# Editing a nanobody against the ribonuclease E inhibitor RraB

The target was RraB, a ribonuclease E inhibitor from Thalassotalea euphylliae, and the binder was a 117-residue nanobody. Every structure and binding effect described here is a computer prediction, presumably a reasonable guess, but never a measurement.

Target sequence: MSFPNDETGNVLQEMQQAGIELNEMHDVVFFQLFEQKAQAEQLVAHLQAVAPDMVVELHPDETPNVWDVDCTVRMVPSYEGIVAQEAEFEQLAAKFSGYNDGWGIEA

Starting nanobody: QVQLVESGGGLVQSGDSLRLSCTASGRTLLFPGMGWYRQAPGKRRELVADINLAGKTNYADSVKGRFTISRDNTKDTVYLQMNSLKPEDTAVYYCNAIRDLSRRRYWGKGTQVTVSS

Here is the predicted structure of the unmutated complex.
């Protein structure tokens, strides 16, 4: 498969070169950061209401006073799918004063 | 919550070899980059070697030809084979993993390598 020449495309290209089958479903984790626990809890409560089957984990970050919300989506990790899902999480996190902090595929 | 755990350090004599390993635990991700840094007393932490998911490597000039980095993506493990060790290689060696586009990095607690003359 050919991927766009940007950071997302380059990561997907490297995964394919490493033998990862990108045409199959994977657990893709999208990371969100919050500077107050209450704000992170608001995102979790929202996702519990609108996407009750999504695996969502809230935990403290290694950086003091920072909170992570890890959202796991089972999906085929196409370039377009990753970009669209990140954009969706960016808007959701912003409603509660949070930020996207990247994504990863679980091994 | 990713934790990186180094092993394989120790006290050796000049000319000896050591093999370091580092395994990610907790949340196991496919890391775009993994690598090794080192810090000697009173010096800044410096890159020793890194390796991407596809196996492309990069080495500090001071270790080229003596050290070899490798990784096992199925175990989220990175290795550093250190041959022809010199007293100048004495340092705490830190494992590092790059998570994603934000370039979020995880660091191990380090393992001491001491090379006696």
């Amino acid at each position: 498969m050919s991927f766009p020449n940007d950071e997302t495309g380059n990561v997907l290209q490297e995964m394919q070169q490493a033998g990862i089958e990108l045409n199959e479903m994977h657990d893709v984790v999208f990371f969100q950061l919050f500077e107050q626990k209450a704000q992170a809890e608001q995102l979790v409560a929202h996702l519990q209401a609108v996407a009750p089957d999504m695996v969502v984990e809230l935990h403290p970050d290694e950086t003091p006073n920072v909170w992570d919300v890890d959202c796991t989506v089972r999906m085929v990790p196409s370039y377009e799918g990753i970009v669209a899902q990140e954009a969706e999480f960016e808007q959701l996190a912003a409603k509660f004063s949070g930020y996207n902090d990247g994504w990863g595929i679980e091994a | 919550q990713v934790q990186l755990v180094e092993s394989g350090g120790g006290l050796v004599q000049s000319g000896d070899s050591l093999r370091l390993s580092c395994t990610a635990s907790g949340r196991t991700l496919l890391f775009p980059g993994m690598g090794w840094y080192r810090q000697a007393p009173g010096k800044r932490r410096e890159l020793v070697a890194d390796i991407n998911l596809a196996g492309k490597t990069n080495y500090a000039d001071s270790v080229k030809g003596r050290f070899t980095i490798s990784r096992d993506n199925t175990k989220d493990t990175v290795y550093l084979q250190m041959n022809s060790l010199k007293p100048e290689d004495t340092a705490v060696y830190y494992c590092n993993a790059i998570r994603d586009l934000s370039r979020r990095r995880y660091w191990g607690k380090g393992t001491q390598v001491t090379v006696s003359s």

Residues are numbered sequentially along each chain, without an antibody numbering scheme. The nanobody's CDR1 lay against the target's sheet and C-terminal tail, its backbone hydrogen-bonded to the target's Ile105 and Ala107. CDR2 met the target's helix at Glu14 and Met15, while CDR3 reached from that helix to the strand containing Asp101 and Trp103. All edits were made in the nanobody.

1. Arg99Ser/Asp100Glu changed neighbors in CDR3. Arg99 had touched the target's Phe31 and formed a salt bridge with its Asp101, while Asp100 had rested on target Gly102 and hydrogen-bonded to the Trp103 backbone. The candidate ranked far lower than the start and could not be placed reliably. Losing a positive charge while lengthening an acid may have suited this acidic surface poorly.

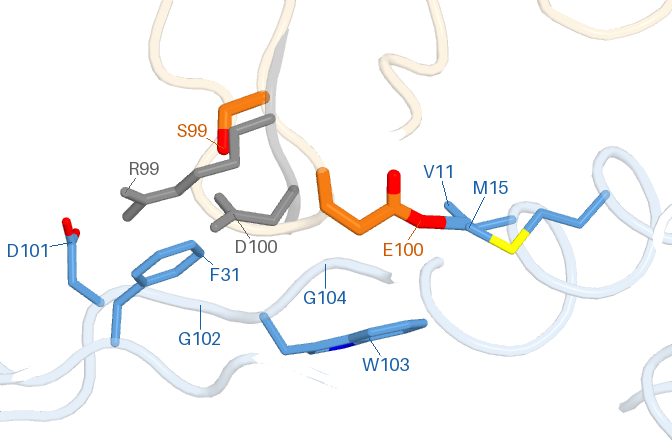
Arg99Ser/Asp100Glu near target Phe31, Asp101 and Trp103, with old side chains gray, new ones orange and target residues blue. Only one of the repeated predictions is pictured each time, with dashes for its possible hydrogen bonds; the text counts only contacts that most of the models share.

2. Arg27Asp/Leu29Ile altered CDR1. Arg27 had lain across the target's Val29 and Phe31, forming salt bridges with Glu57, Asp70 and Glu106; Leu29 had also touched that glutamate at 106. The pair was predicted to diminish binding greatly, and the pose was uncertain. Repulsion between the new aspartate and the target's acids is plausible, although the edits were not separated.

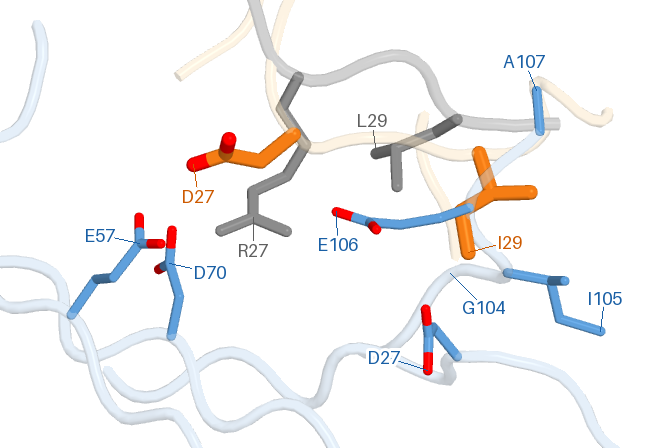
Arg27Asp/Leu29Ile laid onto the earlier pose, near target Glu57, Asp70 and Glu106.

3. Leu29Phe put an aromatic ring where leucine had touched only the target's Glu106. The ranking was essentially unchanged, and the start remained the best design so far. The ring additionally reached target Val29, Phe31 and Gly104, so there was apparently room for it, but wider contact brought no clear advantage.

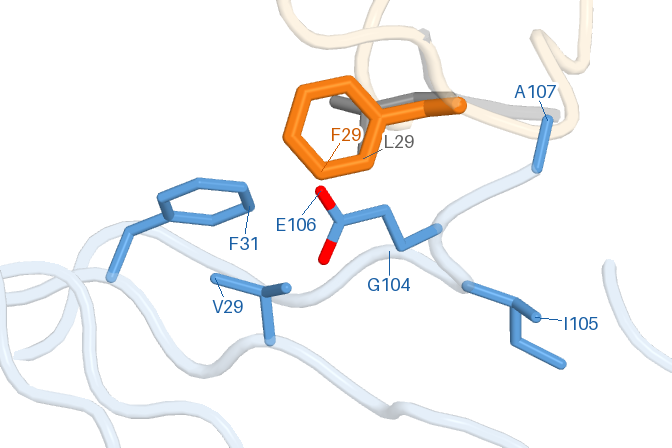
Leu29Phe beside target Val29, Phe31, Gly104 and Glu106.

4. Pro32Thr/Asp100Thr replaced a CDR1 proline touching the target's Val11 and the aspartate beside its Gly102 and Trp103. This was a poorer predicted binder. Both threonines met Val11, and Thr100 made a backbone-to-backbone hydrogen bond with target Trp103. The contacts do not explain the decline, though removing proline may have loosened CDR1.

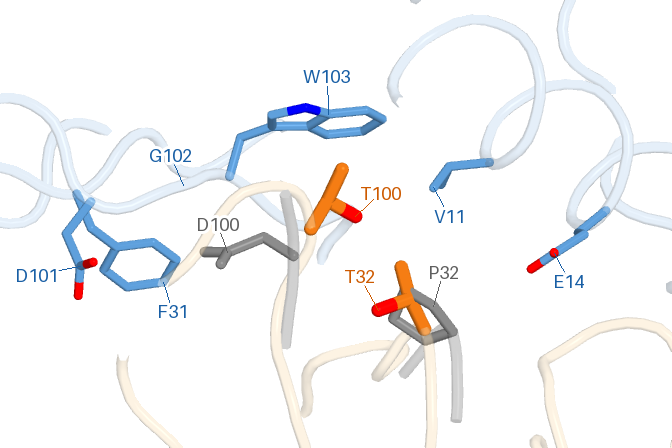
Pro32Thr/Asp100Thr near target Val11, Gly102 and Trp103.

5. Leu101Phe/Arg104Tyr edited CDR3, where Leu101 had touched the target's Glu7, Thr8 and Val11, and Arg104 had formed salt bridges with its Asp61 and Asp101. The candidate ranked lower. Phe101 shifted along the target helix to Asn10, Val11 and Glu14, while Tyr104 lay against target Asp61 and Glu62. The lost salt bridges, the shift or both could have been responsible.

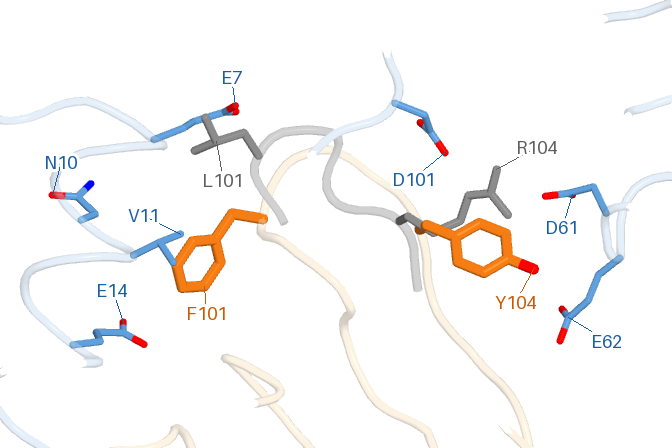
Leu101Phe/Arg104Tyr near target Asn10, Val11, Glu14, Asp61 and Glu62.

6. Leu30Ile reshaped a CDR1 side chain nestled among the target's Ile20, Ile105 and Ala107. Predicted binding hardly moved, and the edit was not kept. Isoleucine preserved those contacts and the backbone bond to Ile105, and added target Met15, although the nanobody's Asn52 lost contact with target Glu14. This nonpolar patch seemed to accept either isomer.

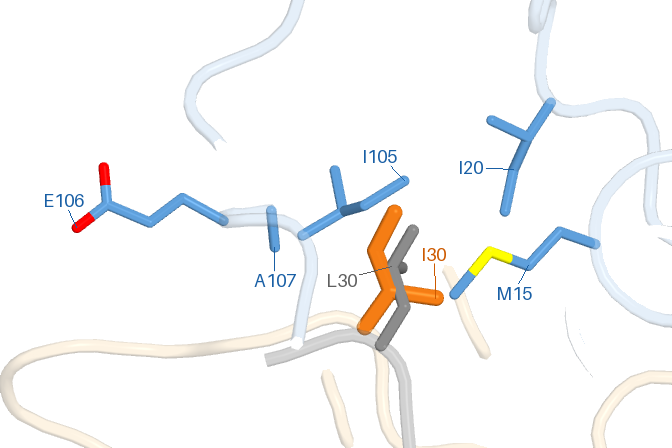
Leu30Ile among target Met15, Ile20, Ile105 and Ala107.

7. Arg27Tyr substituted a neutral aromatic residue for the arginine paired with the target's Glu57, Asp70 and Glu106. The result was a much poorer predicted binder, with no dependable pose. Tyrosine can donate a hydrogen bond but cannot offset clustered negative charge, which probably mattered here.

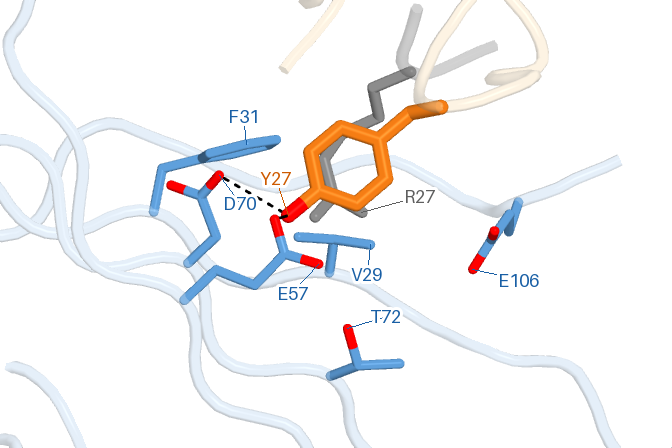
Arg27Tyr near target Glu57, Asp70 and Glu106.

8. Asp100Glu, now alone, lengthened the acid beside the target's Gly102 and Trp103 by a methylene group. It ranked far lower. The glutamate touched target Val11 and hydrogen-bonded to Thr8 and Trp103, but its charge came close to the target's Glu86. That repulsion likely outweighed the new contacts, and this edit could have sufficed to sink the first candidate.

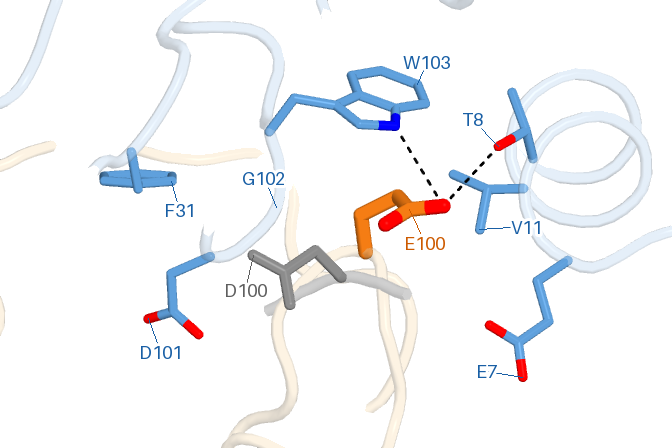
Asp100Glu near target Thr8, Val11 and Trp103.

9. Arg27Gly removed the side chain that had covered the target's Val29 and Phe31 and reached its acidic cluster. Binding was predicted to diminish sharply, and the model found no convincing placement. Since glycine adds neither bulk nor opposing charge, the loss of arginine's interactions was the likely cause, perhaps aggravated by a floppier loop.

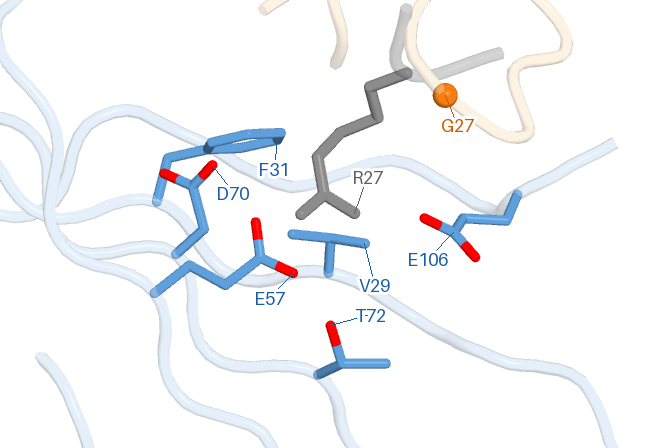
Arg27Gly laid onto the earlier pose, near target Val29, Phe31, Glu57, Asp70 and Glu106.

10. Leu53Phe/Asp100Leu enlarged the CDR2 residue touching the target's Glu14 and Met15, and made the residue beside its Gly102 and Trp103 nonpolar. The candidate ranked far lower. Its pose was too uncertain to interpret, and this comparison could not apportion blame between the edits.

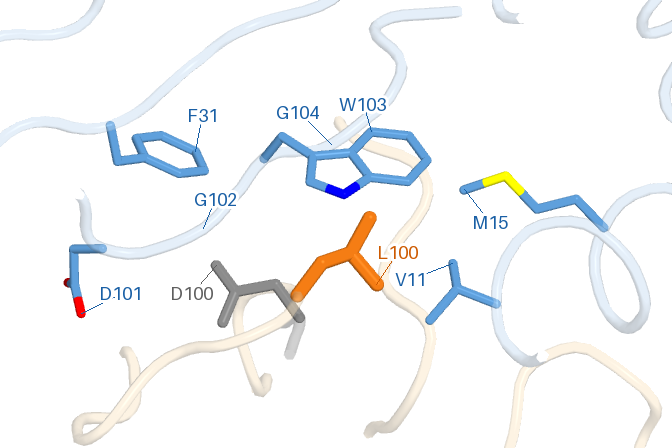
The Asp100Leu edit near target Val11, Gly102 and Trp103.

11. Leu29Gly/Leu101His replaced the leucines touching, respectively, the target's Glu106 and its helix at Glu7, Thr8 and Val11. A far poorer predicted binder resulted, without a trustworthy pose. Giving up nonpolar surface in both loops may have contributed, as may glycine's flexibility.

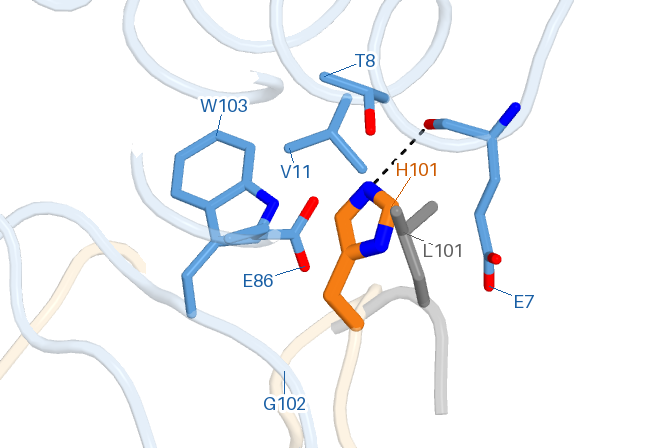
The Leu101His edit near target Glu7, Thr8 and Val11.

12. Asp100Tyr placed a large ring where aspartate had met the target's Gly102 and Trp103. It was predicted to diminish binding. Tyrosine touched target Val11, Met15 and Trp103, and the loop formed backbone-to-backbone hydrogen bonds with Gly102 and Trp103. These seemingly favorable contacts leave the outcome unexplained.

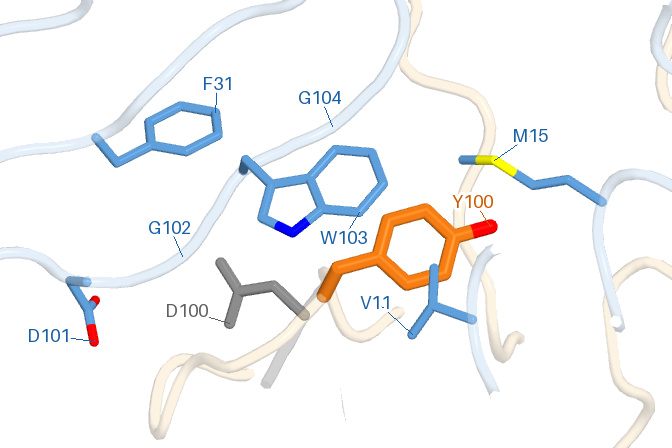
Asp100Tyr near target Val11, Met15, Gly102 and Trp103.

13. Arg27Lys exchanged one basic residue for another opposite the target's Glu57, Asp70 and Glu106. The candidate ranked about level with the start and did not replace it. Lysine kept salt bridges to Glu57 and Glu106 and still touched target Val29 and Asp70. Positive charge on a long side chain thus appeared more important than arginine's particular shape.

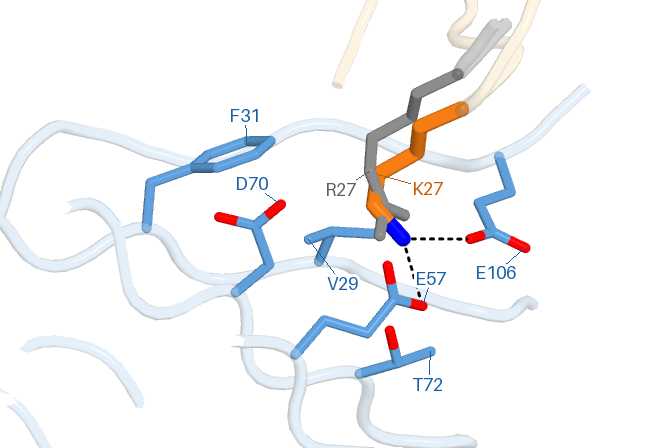
Arg27Lys near target Val29, Glu57, Asp70 and Glu106.

14. Asp100Asn neutralized the residue beside the target's Gly102 and Trp103 while preserving its size. Predicted binding stayed about the same, so aspartate was retained. Asparagine touched target Val11 and Trp103, and CDR3 gained backbone hydrogen bonds along that strand, although the nanobody's Leu29 lost its contact with target Glu106. The negative charge was apparently dispensable.

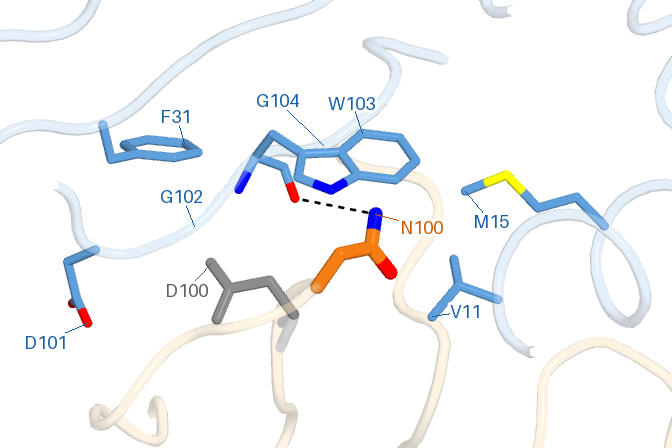
Asp100Asn near target Val11, Gly102 and Trp103.

15. Asp100Leu, by itself, removed the carboxylate from the residue hydrogen-bonded to the target's Trp103 backbone. This candidate ranked lower. Leucine touched target Trp103 and Gly104 without that bond. The nanobody's Arg99 also lost its contact with target Phe31 and its bond to the Asp101 backbone, gaining salt bridges to Asp61 and Asp68. Leucine may have disturbed how the loop sat.

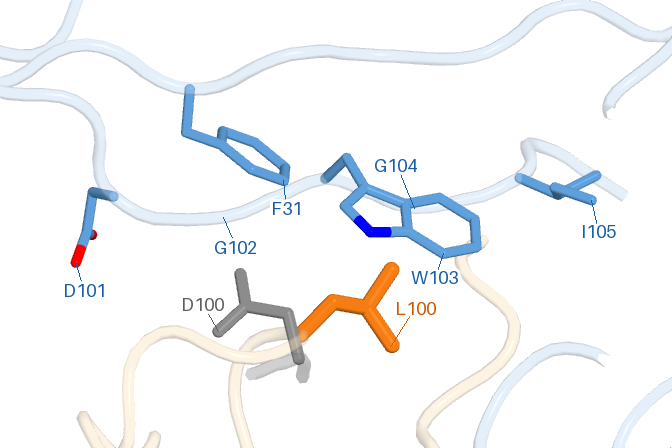
Asp100Leu near target Phe31, Asp101, Trp103 and Gly104.

16. Arg27Trp introduced a broad ring system where arginine had spanned the target's Val29, Phe31 and nearby acids. It was predicted to diminish binding severely. Tryptophan still lay against target Val29, Phe31 and Asp70, but the salt bridges were gone. Packing apparently could not substitute for charge at this position.

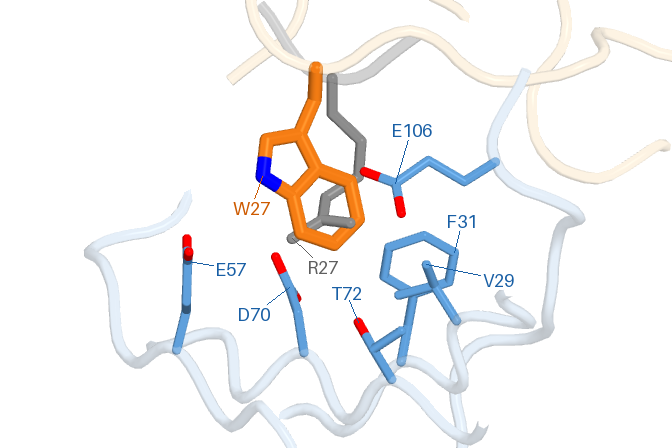
Arg27Trp near target Val29, Phe31 and Asp70.

17. Leu29Phe/Leu101Arg replaced the leucine touching the target's Glu106 and the one against its Glu7, Thr8 and Val11. The pair was predicted to boost binding and became the best design so far. Phe29 spread over target Val29, Phe31, Gly104, Ile105 and Glu106, while Arg101 touched Glu7. Because Leu29Phe alone had made little difference, the gain probably required arginine, whose charge suits these acidic surroundings. Whether it also required phenylalanine was untested.

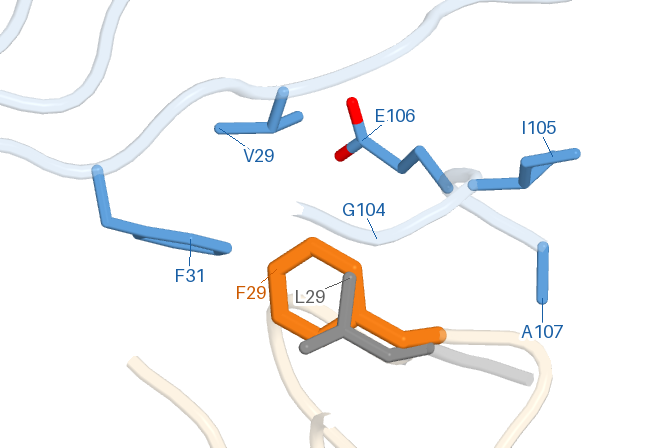
The Leu29Phe edit beside target Val29, Phe31, Gly104, Ile105 and Glu106.

18. Asp100Pro was added to the Leu29Phe/Leu101Arg design, in which Asp100 only grazed the target's Asp101, Gly102 and Trp103. The candidate ranked higher and was carried forward. Proline fitted against target Val11 and Trp103, with a backbone hydrogen bond to the latter, and nanobody residues 101 to 103 gained hydrogen bonds to the same strand. Threonine and asparagine had made similar contacts without benefit, so proline's rigidity may have been the difference, although it alone was tried beside Arg101.

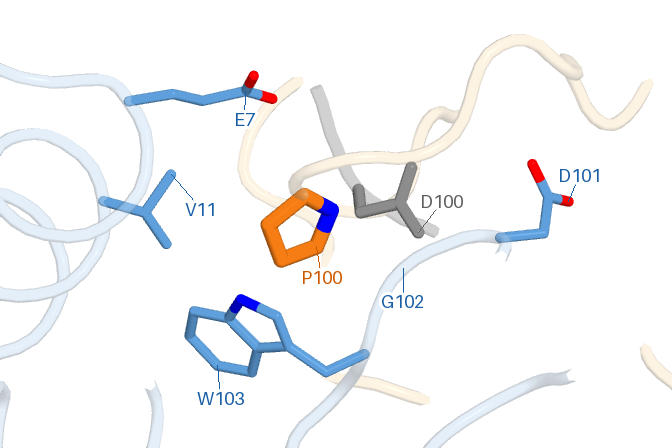
Asp100Pro near target Val11, Asp101, Gly102 and Trp103.

19. Leu53Phe was added to Leu29Phe/Asp100Pro/Leu101Arg, enlarging the CDR2 residue against the target's Glu14 and Met15. This was a better predicted binder, and the edit was kept. The ring maintained those contacts and extended to target Ala18 and Ile20, probably covering more nonpolar surface at the helix end. Its earlier pairing with Asp100Leu, on a different background, had given no sign of this benefit.

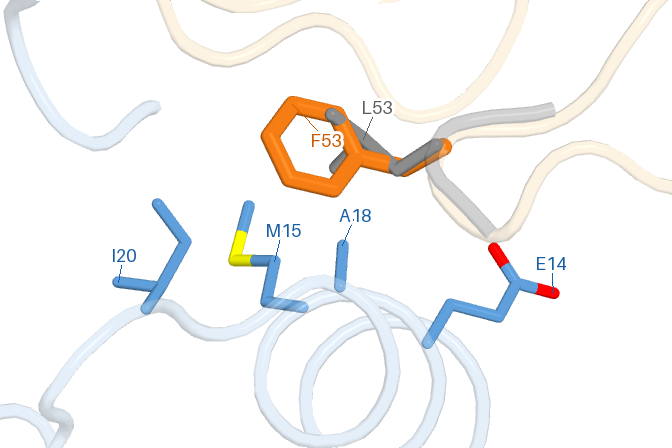
Leu53Phe against target Glu14, Met15, Ala18 and Ile20.

The best design overall was Leu29Phe/Leu53Phe/Asp100Pro/Leu101Arg, which ranked far higher than the start and had a confidently predicted interface. In this complex, its Arg101 also formed a salt bridge with the target's Glu86.

Final nanobody: QVQLVESGGGLVQSGDSLRLSCTASGRTFLFPGMGWYRQAPGKRRELVADINFAGKTNYADSVKGRFTISRDNTKDTVYLQMNSLKPEDTAVYYCNAIRPRSRRRYWGKGTQVTVSS

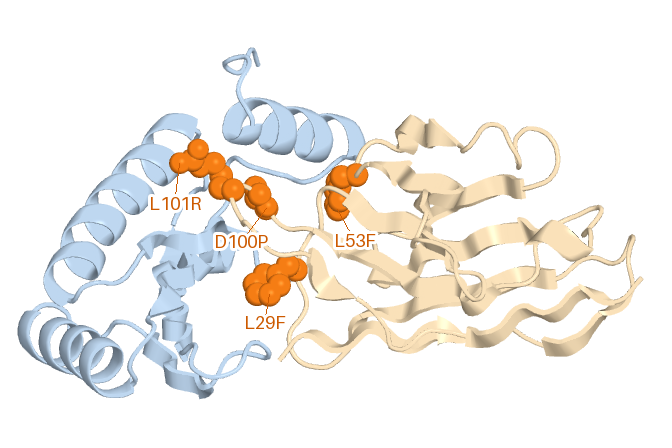
The whole final complex, with the target pale blue, the nanobody pale orange and side chains differing from the start as orange spheres.

Against this target, the predictions favored positive charge facing the acidic patches. Nanobody position 27 needed arginine or lysine opposite the target's Glu57, Asp70 and Glu106. Arginine at 101, near target Glu7 and Glu86, was favored in combination with Phe29. The nanobody's Arg99 and Arg104, facing target Asp101 and Asp61, seemed worth keeping, though neither was edited alone.

Nonpolar side chains were favored between these charges: leucine or phenylalanine at nanobody position 29, leucine or isoleucine at 30, and phenylalanine at 53, over the target's Met15, Ala18 and Ile20. At position 100, the predictions preferred compact, rigid proline, with CDR3 hydrogen-bonded along the target's strand from Asp101 to Trp103. They argued against uncharged or acidic residues at 27, and against glutamate, tyrosine or leucine at 100, even where these made new contacts.